Engineer: The target is bacterial small ribosomal subunit protein uS17: MAARKLQGTVVSDKMDKTRVVAVSRLAKHPIYQKMYKVTARFKAHDEQNEYKMGDVVIIEETRPVSRDKRFRIVGKI

The starting binder is a nanobody: DVQLQESGGGLVQAGGSLRLSCAASGSSFDIYHLGWWRQAPGKEREFVARIFANGFTNLADSVKGRFTISIDSAENTLALQMNRLKPEDTAVYYCFAVSDKDYWGQGTQVTVSS

The two are predicted to dock like this:
Amino acid sequence: MAARKLQGTVVSDKMDKTRVVAVSRLAKHPIYQKMYKVTARFKAHDEQNEYKMGDVVIIEETRPVSRDKRFRIVGKI
Amino acid sequence: DVQLQESGGGLVQAGGSLRLSCAASGSSFDIYHLGWWRQAPGKEREFVARIFANGFTNLADSVKGRFTISIDSAENTLALQMNRLKPEDTAVYYCFAVSDKDYWGQGTQVTVSS
């Protein structure tokens, strides 16, 4: 299965080698059939602590690095 | 899955304006960003503009100040307002969406005459 890539904004850089990334998406309401915004937060691995709060980044789904960390940051936009 | 259908292309004089629309449909979708790419004859497809679900936008330097990208959530459409059109804007314009994979429309022709 190809690794899933998501785009989001770093909203926390407090943890060592871990960033919290807010990923927004447009979903379709099943009743109203209109697009609406949904935002989810993901912990993403940043081995070098190089990404900072406010950065717009690409994260890629990986094998779990820890229980809550199944993504890594692969680039900045 | 996502289905994309462009409209609004056509022939316009240099200095004129066009508004492209892209209807997004499908039984369900999770779209992370929407955008426009274009391809002129004999050239590679090039990025024009994109808008992320959080409202952030990127535009190519060649169109900044002239083009505006927006989403109409009620109509499930993406729009590209193109002002001060130049002959070099002549191309087939493709809508694209990034979801579980990349989805592309079939394209709409924009021709700008001098």

Where do they meet?

Analyst: Mostly along the target's strands. Every structure and effect on binding here is computed, not measured. Numbering runs sequentially along each chain, and residues are the binder's unless marked as the target's.

In CDR1, D30 forms a salt bridge with target R25, and I31 pairs backbones with target L26. CDR2 lies against target Q7 and S24 to L26, while framework residues S73, A74 and N76 meet target Q33 to M35. Each candidate is compared with the reference, the best design so far.

Engineer: What does D30Q/N54T do? D30 has that salt bridge, and N54 grazes target T9, S24 and K37.

Analyst: The calculation has no real preference, so the reference stays. Q30 hydrogen-bonds to target R25, which may compensate for the lost charge pairing.

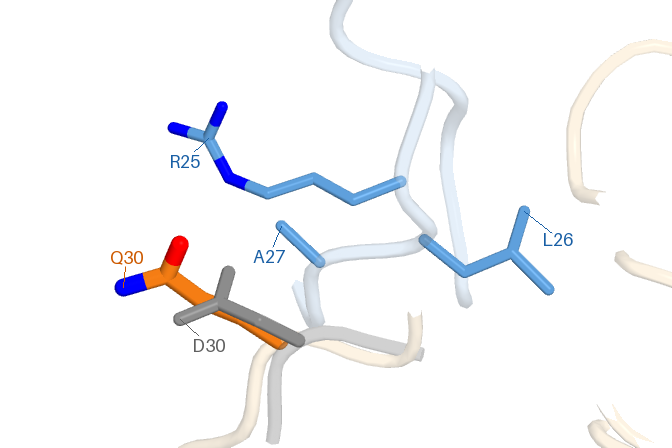
D30Q beside target R25, L26 and A27, with the old side chain gray, the new orange and the target blue. Here and below, any dashes link polar atoms that lie close in one sampled model; the text follows the consensus of the predictions, so the two can differ.

Engineer: And I31L/Y32L? I31 binds through its backbone, while Y32 rests against target L6, V23 and R25.

Analyst: It performs about equally in silico and is not kept. L31 retains the backbone bond, and L32 reaches only target R25. A new contact between F29 and target A27 may offset that loss.

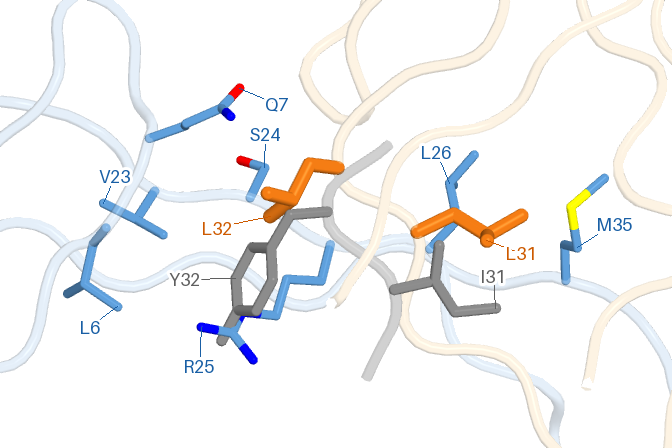
I31L/Y32L near target L6, V23, R25 and L26.

Engineer: What about A53M/N58D? A53 nestles against target S24, R25 and L26, and N58 has no consistent partner.

Analyst: The pair is expected to hurt. The binder can no longer be placed reliably. Methionine may be too large for alanine's spot, but neither edit is isolated.

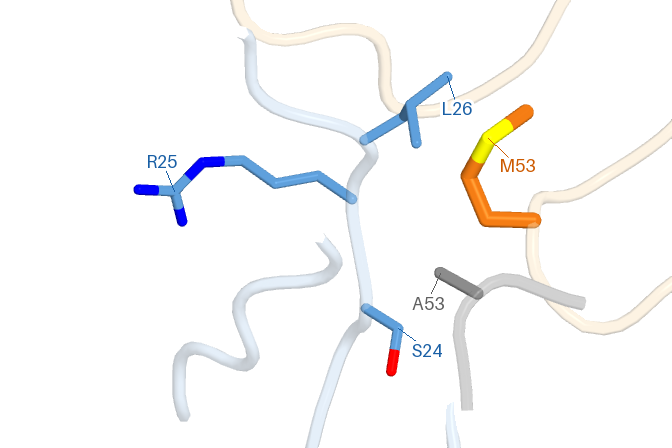
A53M beside target S24, R25 and L26.

Engineer: G26R/I31L changes residues whose backbones bond to target K28 and L26, respectively. How does it fare?

Analyst: It underperforms in silico. Its position on the target is uncertain, so contacts cannot explain why.

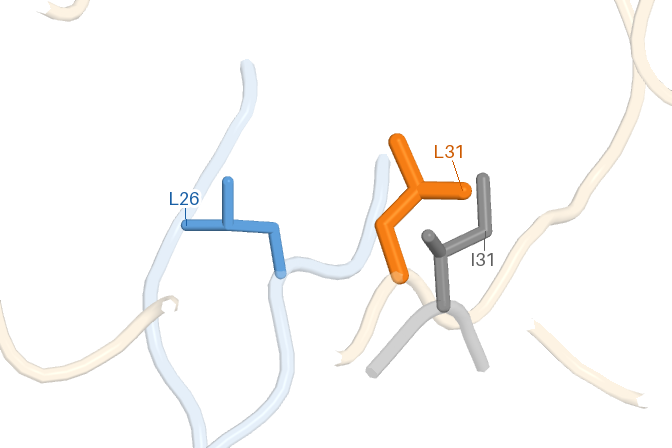
I31L beside target L26.

Engineer: And F52W/N54S? F52 leans on target Q7, and N54 makes only glancing contacts.

Analyst: This candidate is expected to be a stronger binder and becomes the reference. W52 spans target Q7 and I58, and S54 hydrogen-bonds to target Q7. The broader ring, the small hydroxyl side chain or both could be responsible.

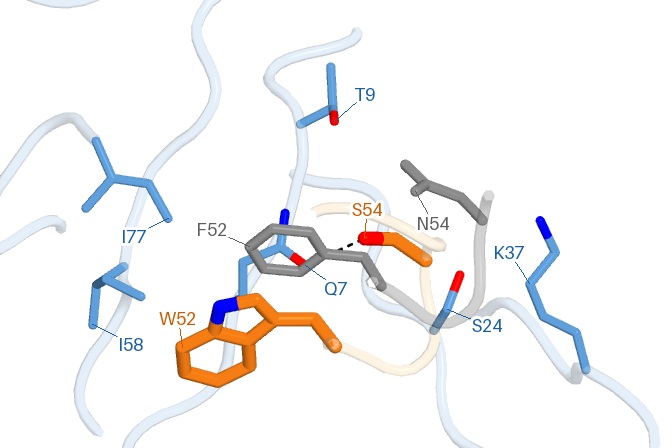
F52W/N54S near target Q7, S24 and I58.

Engineer: Y32 now hydrogen-bonds to target R4 and touches target L6 and R25, while A53 still meets target S24 to L26. What follows from Y32S/A53I?

Analyst: The calculation strongly disfavors it, and no dependable binding arrangement emerges. Losing the ring, crowding position 53 or both may be the cause.

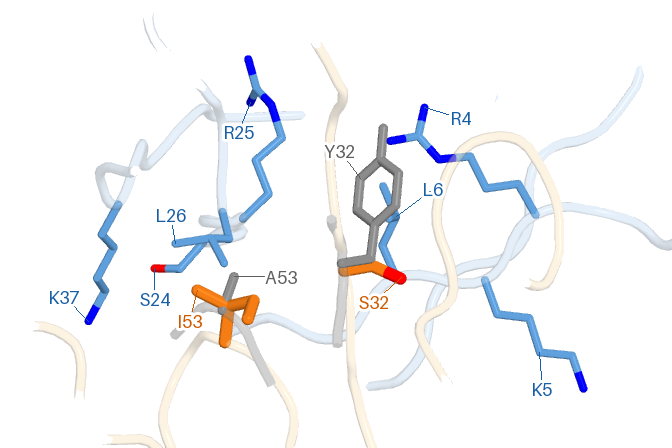
Y32S/A53I near target R4, L6, S24, R25 and L26.

Engineer: What does I31L do alone, at the backbone pairing with target L26?

Analyst: It is expected to make little difference and is left out. The bond persists, as suits a contact made by the backbone. That points to G26R as the likelier problem earlier, though the reference has since changed.

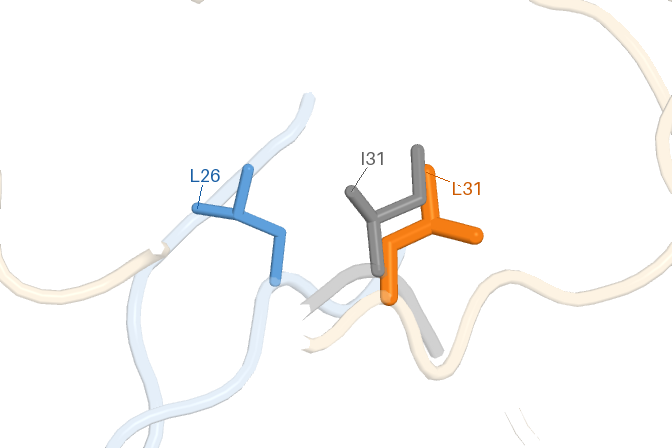
I31L next to target L26.

Engineer: How about F56I/N58Q? F56 lies against target V56 and I77, and N58 lacks a stable contact.

Analyst: It outperforms the reference in silico, and both edits carry forward. I56 keeps the contact with target V56, while Q58 just brushes target I77. These contacts do not clearly explain the gain.

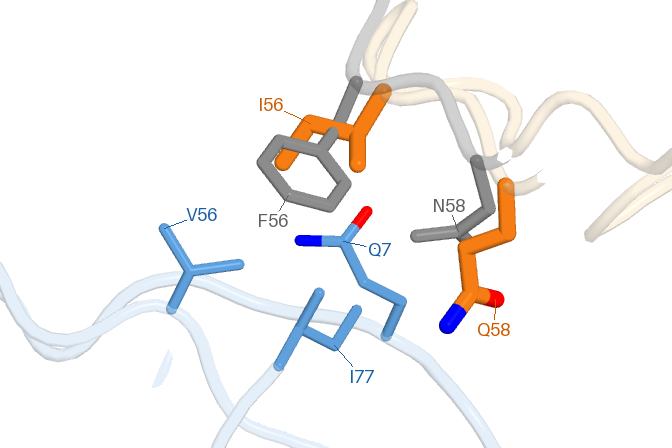
F56I/N58Q near target Q7, V56 and I77.

Engineer: From there, with I56 on target V56 and Q58 near target I77, what does I56S/Q58E give?

Analyst: A binder expected to be weaker. S56 only skims target Q7, and E58 finds no lasting partner. Losing the hydrophobic contact is a plausible cause, though the added charge may contribute.

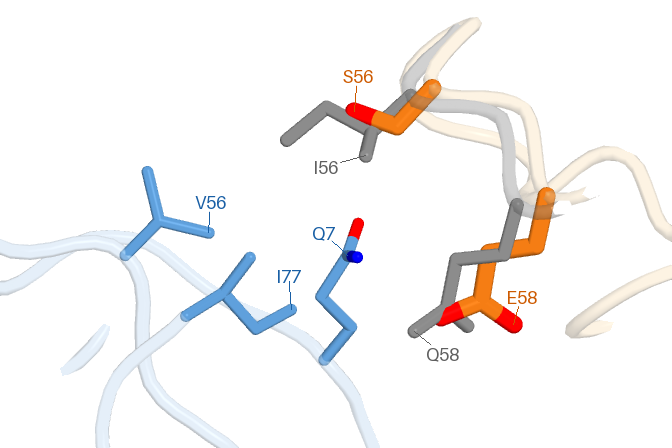
I56S/Q58E near target Q7, V56 and I77.

Engineer: And Q58I alone, replacing the glutamine that brushes target I77?

Analyst: The calculation disfavors it. The isoleucine makes no regular contact, so glutamine's reach or polarity may matter more than its light touch suggests.

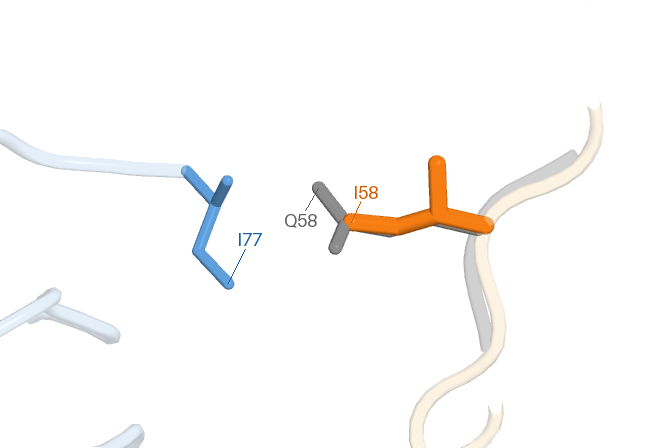
Q58I near target I77.

Engineer: G26 bonds through its backbone to target K28, and S54 bonds to target Q7. What about G26M/S54T?

Analyst: It underperforms by a wide margin in silico. Both bonds survive, and each new side chain also presses against its partner. W52 gains target K5 and V98 gains target R4, but I56 loses target V56 and N76 loses its packing with target K34. The binder may shift unfavorably, though neither edit can be singled out.

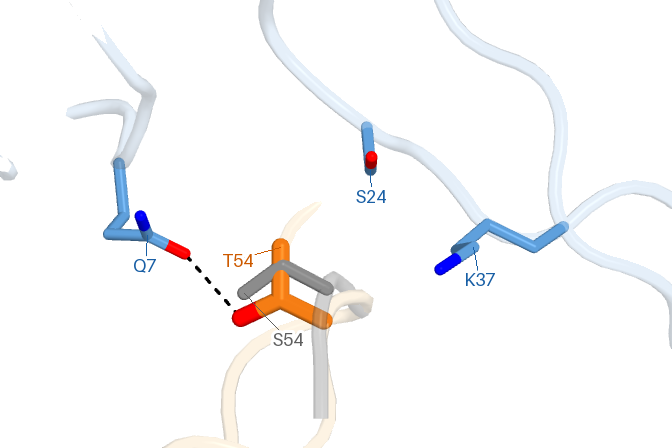
S54T near target Q7, S24 and K37.

Engineer: What happens with S54L alone, at that hydrogen bond to target Q7?

Analyst: It is expected to hurt greatly. Leucine loses the bond and only grazes target Q7, T9, S24 and K37. This polar patch seems poorly suited to a bulky hydrophobic group.

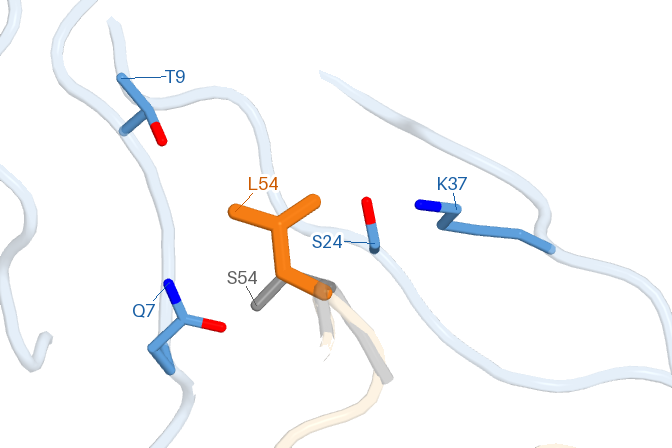
S54L among target Q7, T9, S24 and K37.

Engineer: In CDR3, V98 has no consistent target contact. How does V98L fare?

Analyst: The calculation favors it, making it the new reference. L98 rests against target R4, probably because the longer side chain can reach it.

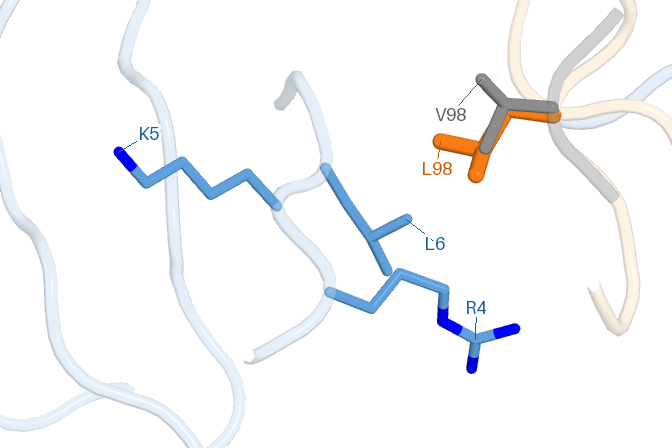
V98L beside target R4, K5 and L6.

Engineer: And I56V/L98F, where I56 meets target V56 and L98 meets target R4?

Analyst: The result is roughly even in silico, so the reference stands. Binder V56 touches target Q7, V56 and I77, F98 keeps target R4, and A74 loses target K34. Both edited positions appear to tolerate another hydrophobic shape.

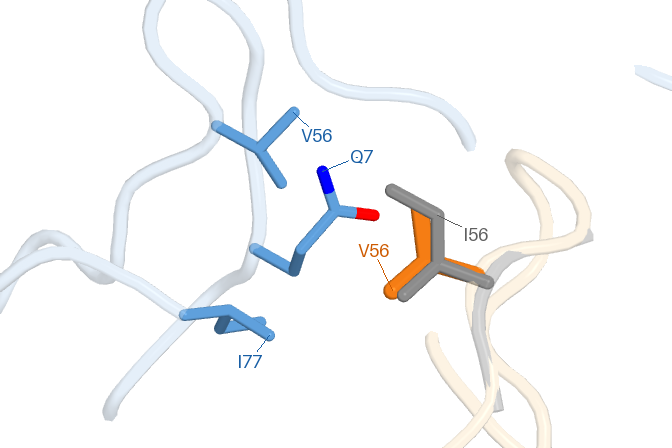
I56V near target Q7, V56 and I77.

Engineer: What of S27P/S54A? S27 lightly touches target K28, and S54 bonds to target Q7.

Analyst: Weaker binding is expected. P27 still skims target K28, but A54 cannot form the hydrogen bond, and L98 and S99 lose their contacts with target R4. The missing hydroxyl is a likely factor, although proline may also reshape CDR1.

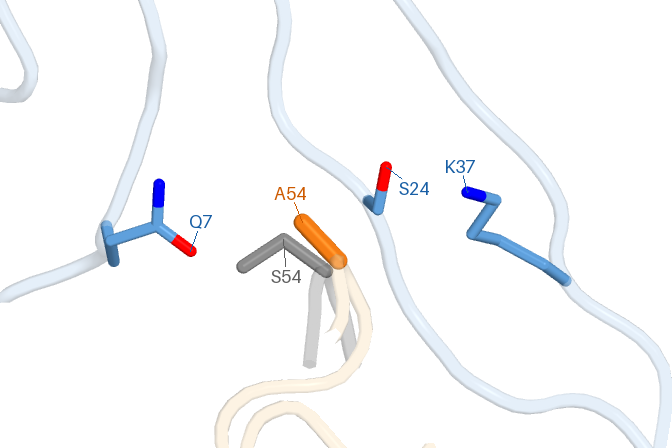
S54A near target Q7, S24 and K37.

Engineer: And S27E/I31F, at that light contact with target K28 and the backbone bond to target L26?

Analyst: Predicted binding is about the same, and neither edit is kept. Both contacts remain, and F31 also reaches target M35, with no evident net benefit.

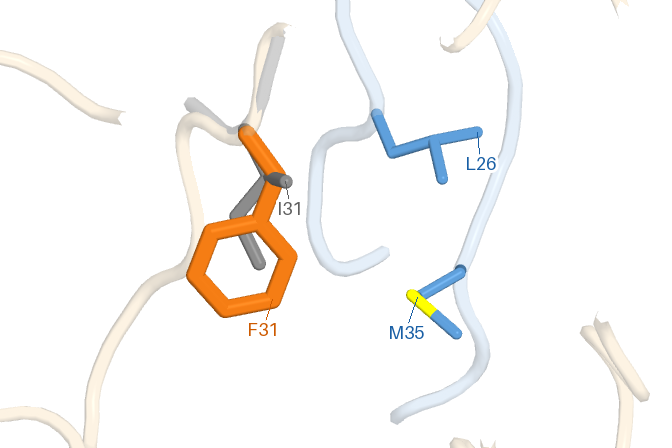
I31F beside target L26 and M35.

Engineer: What does D30E do to the salt bridge with target R25?

Analyst: It is expected neither to help nor to hurt, so D30 stays. Glutamate preserves the bridge and the packing, suggesting that the flexible arginine accommodates either length.

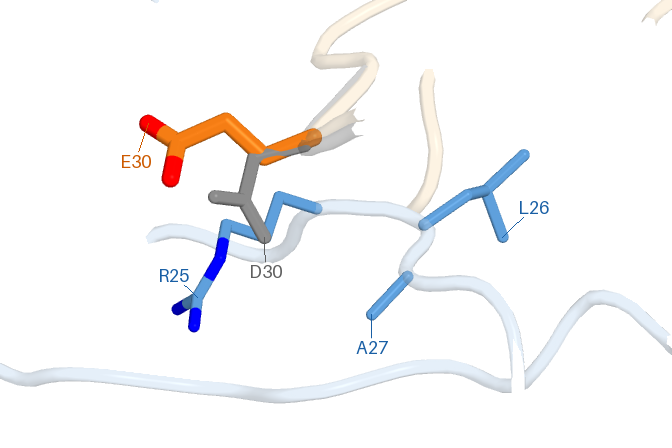
D30E beside target R25, L26 and A27.

Engineer: Which design is best overall?

Analyst: The one carrying F52W/N54S/F56I/N58Q/V98L, which far outperforms the start in silico and has a confidently predicted interface: DVQLQESGGGLVQAGGSLRLSCAASGSSFDIYHLGWWRQAPGKEREFVARIWASGITQLADSVKGRFTISIDSAENTLALQMNRLKPEDTAVYYCFALSDKDYWGQGTQVTVSS

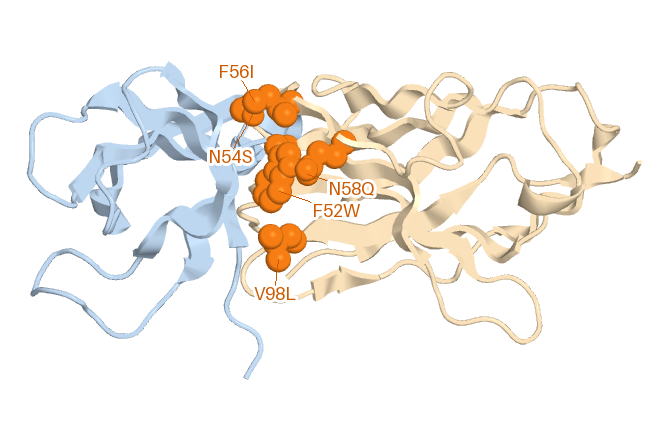
The final complex, with the target pale blue, the binder pale orange and side chains that differ from the start as orange spheres.

Engineer: So what does this target want from a binder?

Analyst: The predictions favor an interface built on backbone hydrogen bonds: G26 to target K28, I31 to target L26, S73 to target M35 and S99 to target R4, with N76 bonding to the backbone of target Q33 and M35. Around these, F29 covers target K28 and M35, and Y32 covers target R4, L6, V23 and R25.

Among side chains, they favor tryptophan at 52 together with serine at 54 around target Q7, a hydrophobic residue at 56 against target V56, glutamine at 58, and a hydrophobic residue at 98 long enough to reach target R4. Position 30 accepts acidic or amide partners for target R25, and 31 accepts several hydrophobic residues.

They argue against leucine at 54 and isoleucine at 58. Replacing G26, enlarging A53, putting serine at 32 or 56, or putting alanine or threonine in place of S54 also looks risky, though that evidence comes only from paired edits.